The starting design is an antibody Fv that sits against a largely helical face of the bacterial sulfurtransferase TusA, with VH making most of the contact.

Starting design: VH: QVQLVQSGAEVKKPGSSVKVSCKASGGSSIYAVISWVRQAPGQGLEYLGWISFLSGYAKYNEKFKGRVTITADKSTSTAYMELSSLRSEDTAVYYCARSVATEDDDDLYGYYWGQGTMVTVSS VL: DVVMTQSPLSLPVTLGQPASISCRSSQSLVDQDGDSLLYWFQQRPGQSPRRLIYKASNRDSGVPDRFSGSGSGTDFTLKISRVEAEDVGVYYCMQGLKFPFTFGQGTKLEIK

Target: MADQTLDTKGMNCPLPILKAKKALRSVPTGGTLEVLATDPGAVKDFAAFCRQTGNELLESNEHGGVYSFLIKHTA

Folding the sequences together gives this model.
């Protein structure tokens, strides 16, 4: 169970990324953030976000048109 | 200050392609989105698409279905818009626009604008 | 696509008098955070558009306080409390909720 869940379903790229960046500020180091999105661009965005920021992308799944990302706050 | 500088005006024949560049200077953010908007002479504004510098993901207005390609080069802070199979109705000024993209300011659309690039399509 | 409808399309105003521009969307522009993703732009003659207002009511840096935005959901208003000569131009609303983002037709503000 993630420490925080952020629902960005219906939002356009890159809004999910910006909201996730903001949400991570309230997730403690070592904690996790789950992000839900429906924009297919989120897959590339969150992979790039985690690479660029040093946060760890633990999971990246798609189910029924909903993408879910599990991010560990490591930076 | 962020400044967006676009490539110069172009005169094109129908059926050809045009590629307009938009270089951002004076401050970059990997979270920036570059939008492309056009304005035909005496007409309003029409949204073409955008690109994320972070991932290179681009999204296009379906009206232009397969004719528009938007790309970006992070190393030069430059975005490109290419419109193919040009028609006379594509005659317009093409603008790029960049958001202020920080975690504290999540407003994404149209804060900094380029000077515009006139593209004229005529035989 | 979300249809954005501006009124009036032509707005002659006497210097120093107030001006008001209406913008209506064909559907709600409220996002999951409760923000209305509605934007106002000014285009002076021969210039690029300039953003004035973001998220319905927030003035951009450097925009004079005589400009104000209001409204939420589907009905929005841009007001100029006292029109100055430099305010001549075309004003556009734009929605940023549903792609493709769409603009109103524009309101041409002129000094009469």
């Amino acid at each position: 169970m993630a420490d925080q869940t952020l629902d960005t379903k219906g939002m356009n790229c890159p809004l999910p990324i910006l909201k996730a960046k903001k949400a991570l500020r309230s997730v403690p180091t070592g904690g996790t953030l789950e992000v839900l999105a429906t924009d297919p661009g989120a897959v590339k965005d969150f992979a790039a976000f985690c690479r660029q920021t040093g946060n760890e992308l633990l999971e990246s799944n798609e189910h029924g048109g909903v993408y879910s990302f599990l991010i560990k706050h490591t930076a | 200050q962020v400044q967006l500088v676009q490539s110069g005006a172009e005169v094109k024949k129908p059926g050809s392609s045009v590629k307009v560049s938009c270089k951002a200077s004076g401050g970059s953010s990997i979270y920036a989105v570059i939008s492309w908007v056009r304005q035909a002479p005496g007409q309003g504004l029409e949204y073409l698409g955008w690109i994320s510098f972070l991932s290179g993901y681009a999204k296009y207005n379906e009206k232009f279905k397969g004719r528009v390609t938007i790309t970006a080069d992070k190393s030069t802070s430059t975005a490109y818009m290419e419109l193919s199979s040009l028609r006379s109705e594509d005659t317009a000024v093409y603008y790029c626009a960049r958001s202020v993209a920080t975690e504290d300011d999540d407003d994404l659309y149209g804060y900094y604008w380029g000077q515009g690039t006139m593209v004229t399509v005529s035989s | 696509d979300v249809v954005m409808t501006q009124s009036p399309l032509s707005l002659p105003v006497t210097l120093g008098q107030p001006a008001s521009i209406s913008c209506r969307s064909s559907q709600s522009l409220v996002d999951q955070d409760g923000d209305s993703l509605l934007y106002w732009f000014q285009q002076r003659p021969g210039q690029s558009p300039r953003r004035l207002i973001y998220k319905a009511s927030n003035r951009d840096s450097g925009v004079p306080d005589r400009f104000s935005g209001s409204g939420s959901g589907t009905d929005f208003t841009l007001k100029i409390s006292r029109v100055e000569a430099e305010d001549v131009g075309v004003y556009y609303c734009m929605q940023g909720l549903k792609f493709p983002f769409t603009f109103g037709q524009g309101t041409k503000l002129e000094i009469k």

Every complex described here is a computed model, and every outcome is a prediction drawn from such models, not a measurement. Numbering is sequential along each chain. Binder residues carry the prefix VH or VL, and residues without one belong to TusA.

VH Tyr31 and VH Leu54 cover a hydrophobic patch around Ile17 and Phe49, while VH Ser55 hydrogen bonds to Asp45. Both chains meet the target loop running from Lys9 to Pro14. Acidic binder residues pair with Lys19, Lys21 and Arg25. Each variant is made from, and compared with, the best design so far, called the template.

## Variant 1: VH 108 and VL 32

VH L108T/VL Q32I is predicted to boost binding. VH Leu108 lies against Pro14, Leu15 and Leu18, whereas the smaller threonine makes no lasting contact. At VL 32, isoleucine gives up glutamine's hydrogen bond to the Lys9 backbone, stays against Met11 and adds Asp7. A nonpolar neighbor may suit methionine, but the contacts do not readily explain a net gain. This variant becomes the template.

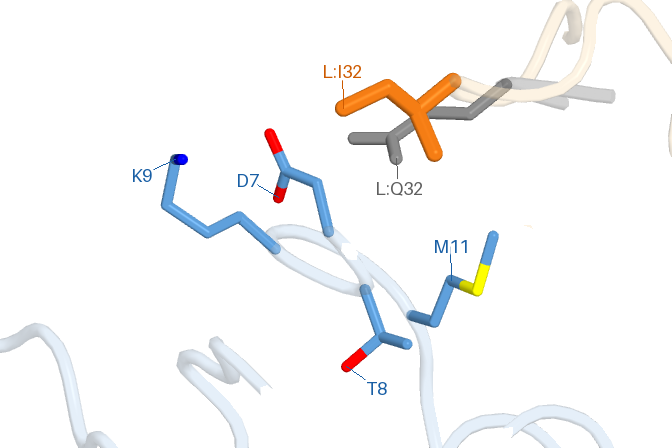
VL Q32I beside target Asp7, Lys9 and Met11, with the old side chain gray, the new one orange and target residues blue. The close-ups each come from a single predicted structure, whose polar contacts are dashed; the description keeps to bonds found in a majority of the models.

## Variant 2: VH 55 and 106

With VH S55R/D106R, computed binding goes down sharply. In the template, VH Ser55 fits against Lys44 and hydrogen bonds to Asp45, while VH Asp106 grazes a stretch that includes Lys19 and Lys22. The variant cannot be placed reliably on TusA, so its contacts are unknown. Both replacements put a long, positive side chain near target lysines, making crowding and repulsion plausible. Neither is kept.

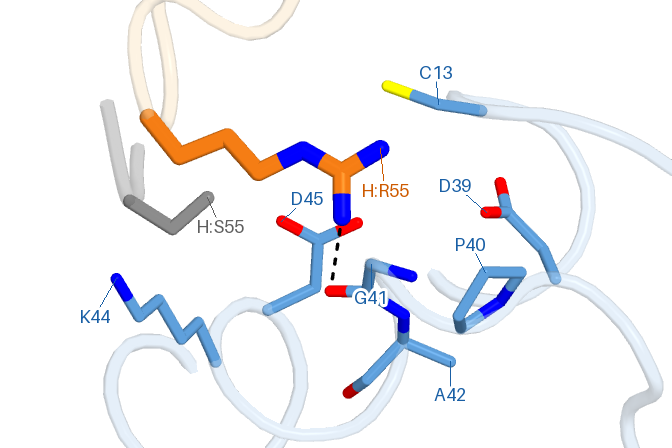
VH S55R with target Asp39, Lys44 and Asp45.

## Variant 3: VH 54 and 55

Predicted affinity is much lower for VH L54T/S55V. VH Leu54 normally rests on Ile17, Asp45, Ala48 and Phe49, and threonine offers that patch less nonpolar surface. Valine lacks the hydroxyl that VH Ser55 presents to Asp45. Either loss could matter, though the modeled complex is too uncertain to show new contacts. The template stands.

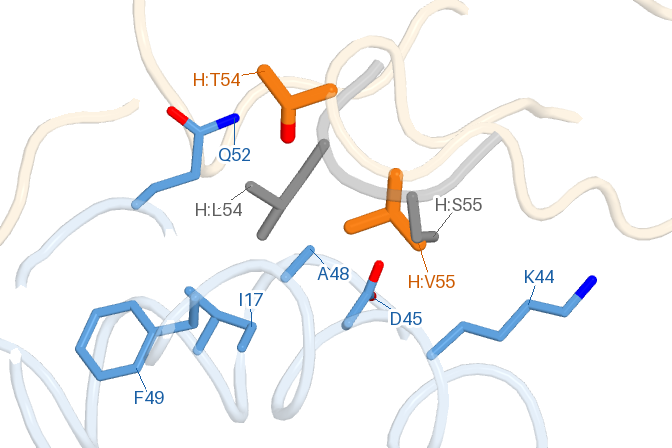
VH L54T/S55V laid onto the template's pose, near target Ile17, Asp45 and Phe49.

## Variant 4: VH 57 and VL 101

VH Y57L/VL F101L is expected to hurt. Leucine at VH 57 keeps the contact with Gly41 and adds Lys44, while VL 101 loses its light touch on Asn12. Elsewhere, VL gains packing against Leu15 and Lys19, but VH Ser52 loses a hydrogen bond to Asp45. Removing the rings may shift how the Fv sits, at a cost the new packing does not repay. The pair is dropped.

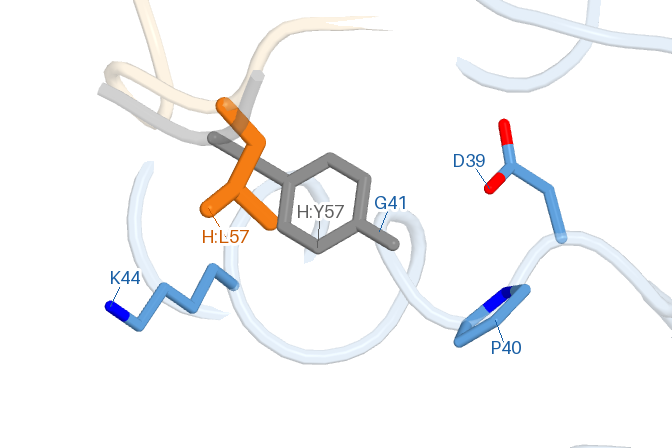
VH Y57L near target Pro40, Gly41 and Lys44.

## Variant 5: VH 30 and VL 96

The predicted effect of VH I30T/VL G96S is positive. Threonine at VH 30 lies against Gln52 as isoleucine does, and may be a better match for that polar residue. VL 96, with no stable contact as glycine, now hydrogen bonds to Asn12 through its backbone. VH Thr108 also settles against Leu15. Serine may steady the binder loop, although the replacements cannot be judged separately. Both enter the template.

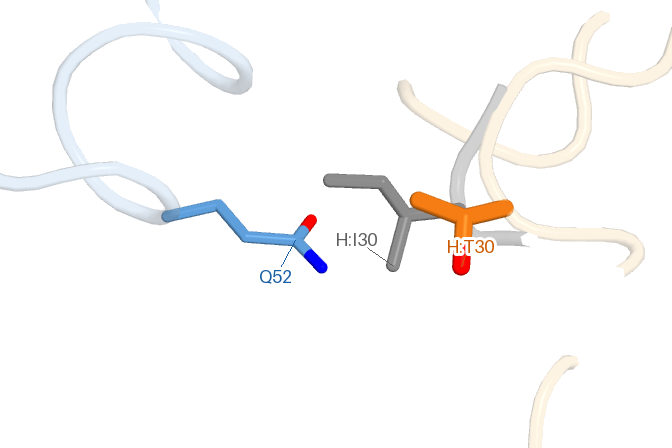
VH I30T beside target Gln52.

## Variant 6: VH 31 and 106

VH Y31R/D106P is predicted to diminish binding greatly. The template's VH Tyr31 spreads over Ile17, Leu18, Lys21 and Phe49, and VH Asp106 forms a salt bridge with Lys19. No dependable arrangement emerges for the variant. Arginine probably suits a hydrophobic patch bordered by lysine poorly, and proline removes a charge while constraining the loop. The template is unchanged.

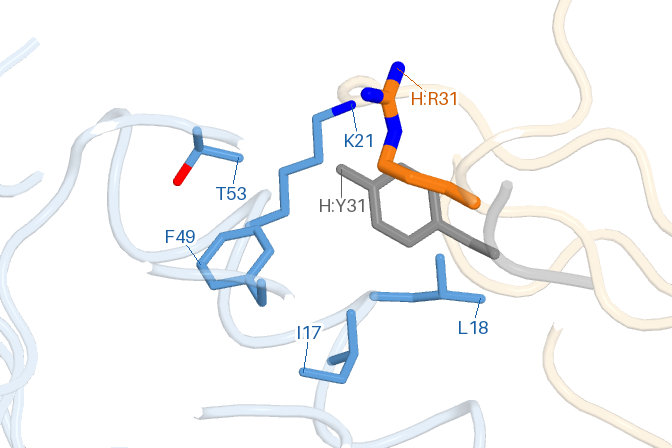
VH Y31R with target Ile17, Leu18, Lys21 and Phe49.

## Variant 7: VH 54 and 109

Computed binding goes down with VH L54I/Y109L. Isoleucine keeps leucine's partners and adds Gln52. At VH 109, leucine cannot make tyrosine's hydrogen bond to the Cys13 backbone, and the bond from the VL Leu97 backbone to Asn12 also disappears. A looser hold on the target loop is a likely cause, though isoleucine's different branching may contribute. The variant is set aside.

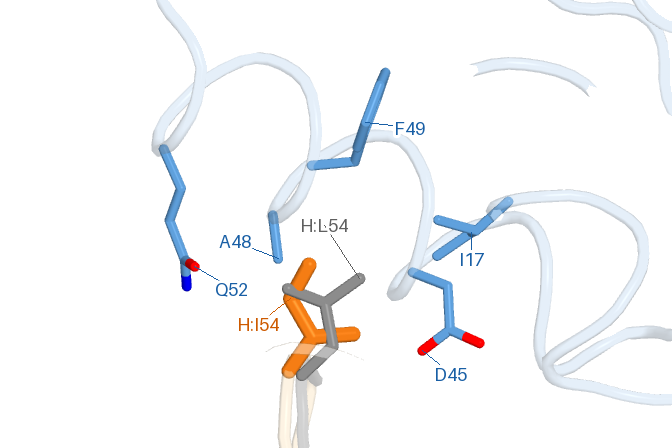
VH L54I among target Ile17, Ala48, Phe49 and Gln52.

## Variant 8: VH 109 and VL 31

For VH Y109T/VL D31E, predicted affinity is lower. VL 31 only brushes Met11 with either acid, while VH 109 again loses its bond to Cys13. Threonine has a hydroxyl, but presumably cannot reach as far as one carried at the tip of a ring. Neither replacement goes forward.

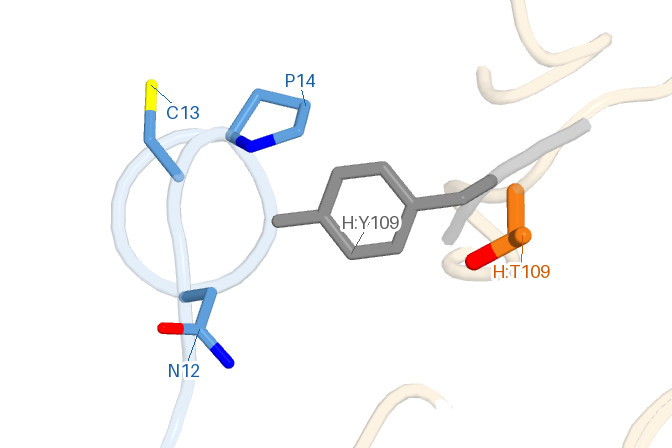
VH Y109T near target Asn12, Cys13 and Pro14.

## Variant 9: VH 55 and 57

VH S55Y/Y57W has a strongly negative predicted effect. In the template, these positions lie along the start of a target helix, VH Ser55 at Lys44 and Asp45, and VH Tyr57 at Pro40 and Gly41. Enlarging both may leave too little room, but the variant's position is too doubtful to confirm a clash. The template stays.

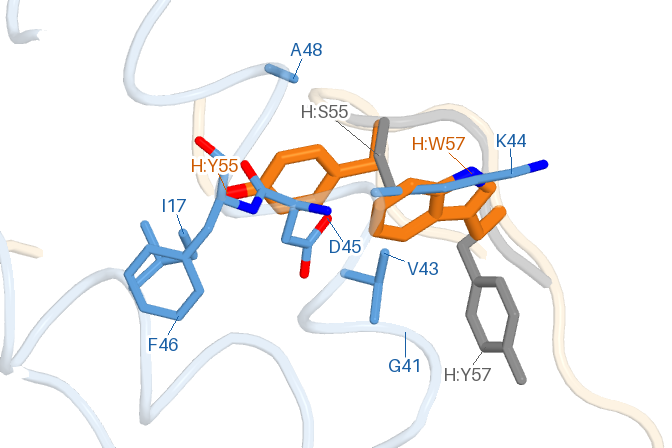
VH S55Y/Y57W laid onto the template's pose, near target Gly41, Lys44 and Asp45.

## Variant 10: VH 31 and 104

VH Y31G/D104L is expected to hurt badly. Glycine only skims Pro14 and Ile17, where tyrosine covers a broad patch, and leucine forfeits the salt bridge between VH Asp104 and Arg25. VH Asp106 also parts from Lys19, and VH Thr108 from Leu15. Packing and charge pairing are lost together, so either could be responsible. The variant is discarded.

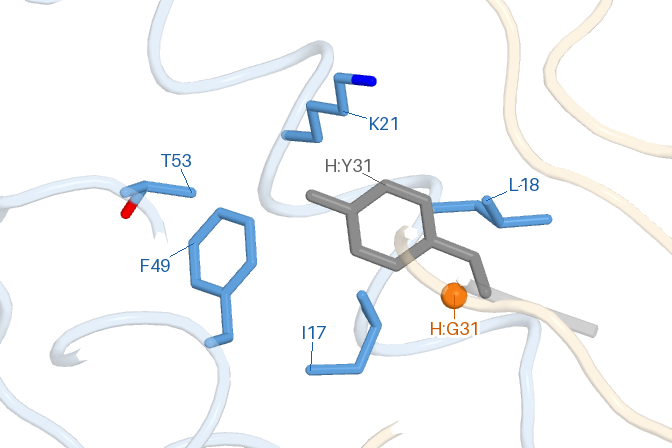
VH Y31G with target Ile17, Leu18, Lys21 and Phe49.

## Variant 11: VH 54 and VL 97

Computed binding goes far down for VH L54G/VL L97V. Without its side chain, VH 54 leaves Ile17 and Phe49 and scarcely reaches Ala48 and Gln52. VL 97 loses its backbone hydrogen bond to Asn12. New polar links, from VH Lys59 to Asp39 and from VH Tyr109 to the Asn12 backbone, apparently cannot compensate. The template is retained.

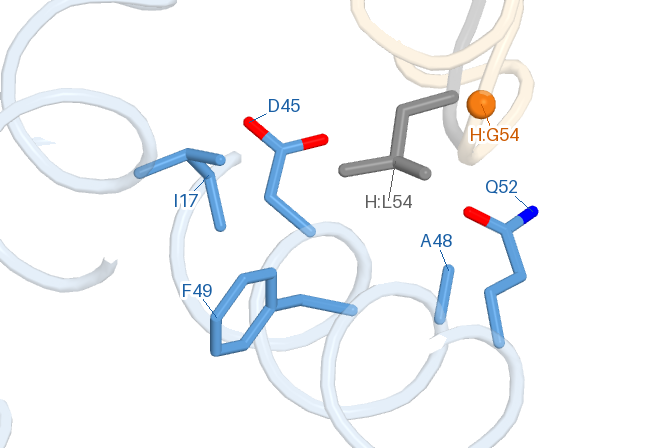
VH L54G among target Ile17, Ala48, Phe49 and Gln52.

## Variant 12: VH 56 and 109

The predicted effect of VH G56L/Y109P is negative. VH 56 has no persistent target contact before or after. Proline at VH 109 loses the bond to Cys13, and VH Thr108 comes away from Leu15. This again suggests that the tyrosine matters, although replacing a glycine can also strain a turn. Both replacements are left behind.

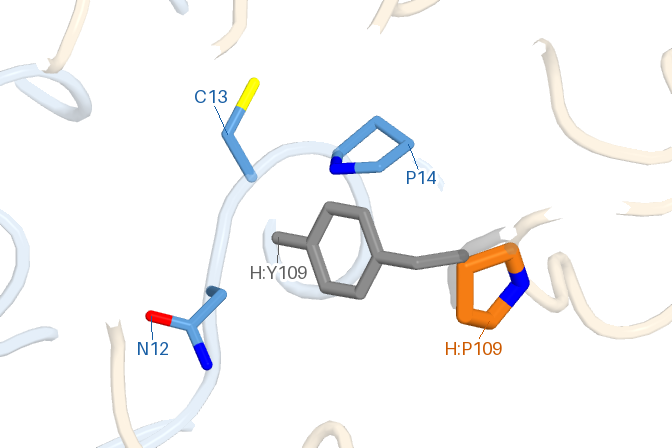
VH Y109P near target Asn12, Cys13 and Pro14.

## Variant 13: VH 102 and VL 37

Predicted affinity is higher with VH T102D/VL L37Q. VH 102 grazes Leu18 both before and after, and glutamine at VL 37 just reaches Leu15, where leucine has no regular partner. Such faint contacts do not explain the gain, though added negative charge might complement the lysine-rich helix nearby. This variant is the new template.

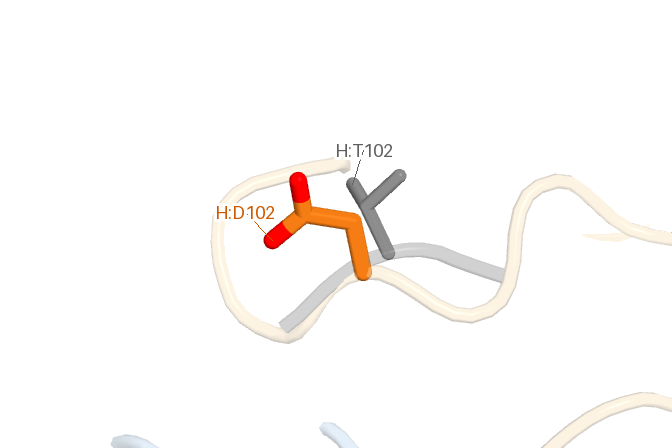
VH T102D, with no target residue close enough to be drawn.

## Variant 14: VH 55 and 109

VH S55P/Y109W is predicted to diminish binding severely. The template's VH Ser55 bonds to Asp45, while VH Tyr109 bonds to the Cys13 backbone and leans on Pro14. Both hydroxyls are removed, and proline's rigidity or tryptophan's bulk may add to the cost. With no trustworthy model of the complex, this remains an inference. The template holds.

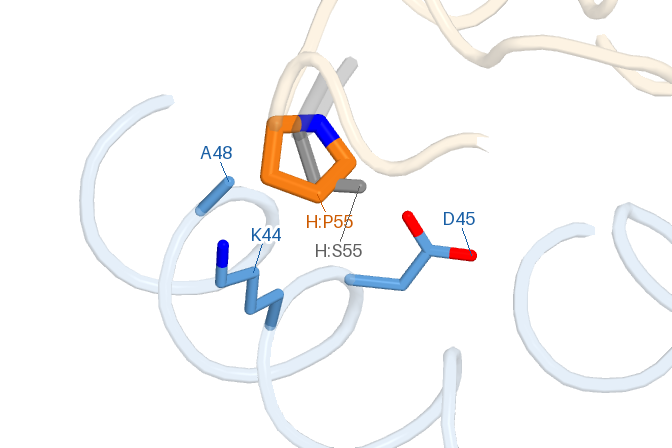
VH S55P laid onto the template's pose, near target Lys44, Asp45 and Ala48.

## Variant 15: VH 31 and 54

With VH Y31F/L54W, predicted affinity is lower. Phenylalanine keeps Ile17, Lys21 and Phe49 and adds Thr53. Tryptophan extends to Cys13 and Pro14 and gains hydrogen bonds with Gln52 and the Asp45 backbone, but leaves Phe49. Wider contact need not mean a better fit: the large ring may sit awkwardly, or the hydroxyl of VH Tyr31 may be missed. The pair is not adopted.

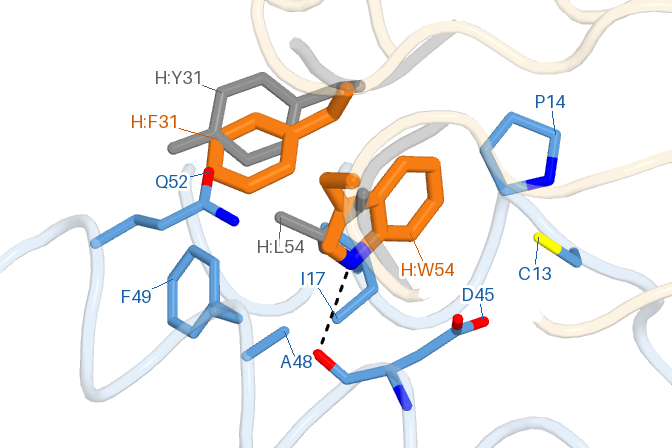
VH Y31F/L54W with target Cys13, Pro14, Ile17, Asp45 and Phe49.

## Variant 16: VH 102 and VL 101

VH D102V/VL F101T is expected to hurt. Valine loses the faint contact with Leu18, and threonine only brushes Asn12, against which the phenylalanine ring rests. VH Glu103 loses its salt bridges to Lys21 and Arg25, which suggests that its loop shifts. New links from VH Trp50 to Asn12, VH Lys59 to Asp39 and VL Asp31 to Lys19 seem not to make up for these losses. The template remains.

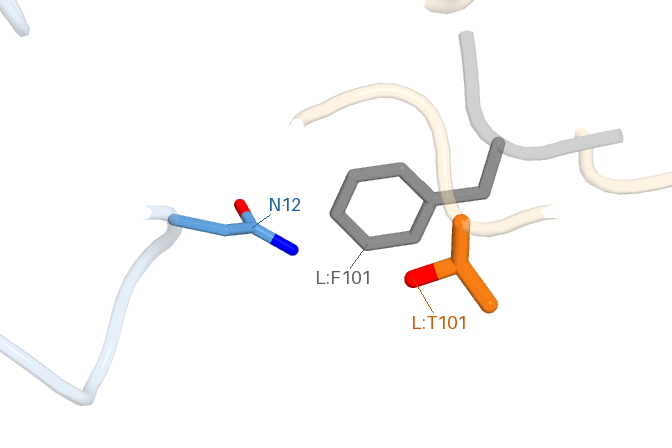
VL F101T beside target Asn12.

## The resulting design

The best design overall is variant 13, which carries VH I30T/T102D/L108T and VL Q32I/L37Q/G96S. Its predicted affinity is much higher than that of the start, and its interface is modeled with confidence.

Final design: VH: QVQLVQSGAEVKKPGSSVKVSCKASGGSSTYAVISWVRQAPGQGLEYLGWISFLSGYAKYNEKFKGRVTITADKSTSTAYMELSSLRSEDTAVYYCARSVADEDDDDTYGYYWGQGTMVTVSS VL: DVVMTQSPLSLPVTLGQPASISCRSSQSLVDIDGDSQLYWFQQRPGQSPRRLIYKASNRDSGVPDRFSGSGSGTDFTLKISRVEAEDVGVYYCMQSLKFPFTFGQGTKLEIK

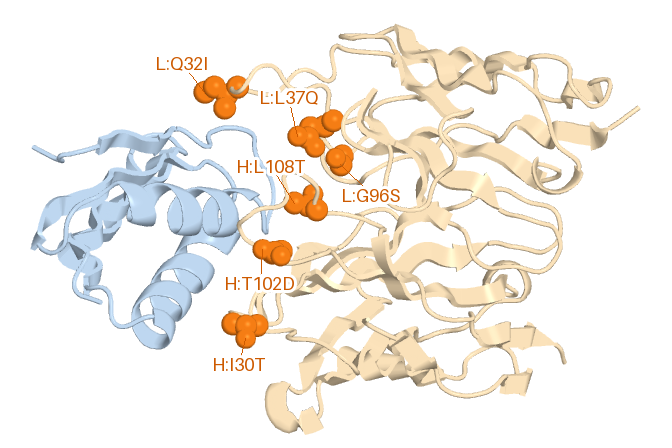
The final complex, with TusA pale blue, the binder pale orange and side chains that differ from the start as orange spheres.

## What TusA asks of a binder

Because replacements always come in pairs, lessons about single positions are inferences. On the Ile17 and Phe49 patch, the predictions favor tyrosine's ring at VH 31 and a medium-sized hydrophobic residue, leucine, at VH 54. Beside it, they favor small hydroxyl side chains at VH 52 and VH 55 for Asp45, with VH Tyr57 over Pro40 and Gly41.

At the target loop, the preferred arrangement has VH Tyr109 reaching the Cys13 backbone, while Asn12 meets the VL Phe101 ring and the backbones of VL Ser96 and VL Leu97. The basic helix is matched by acids: VH Glu103, VH Asp104 and VL Asp33.

The predicted gains come from modest changes around this core. The predictions argue against adding positive charge near the target's lysines, adding bulk or rigidity at VH 55, shrinking or enlarging VH Leu54, and giving up the tyrosines at VH 31 and VH 109.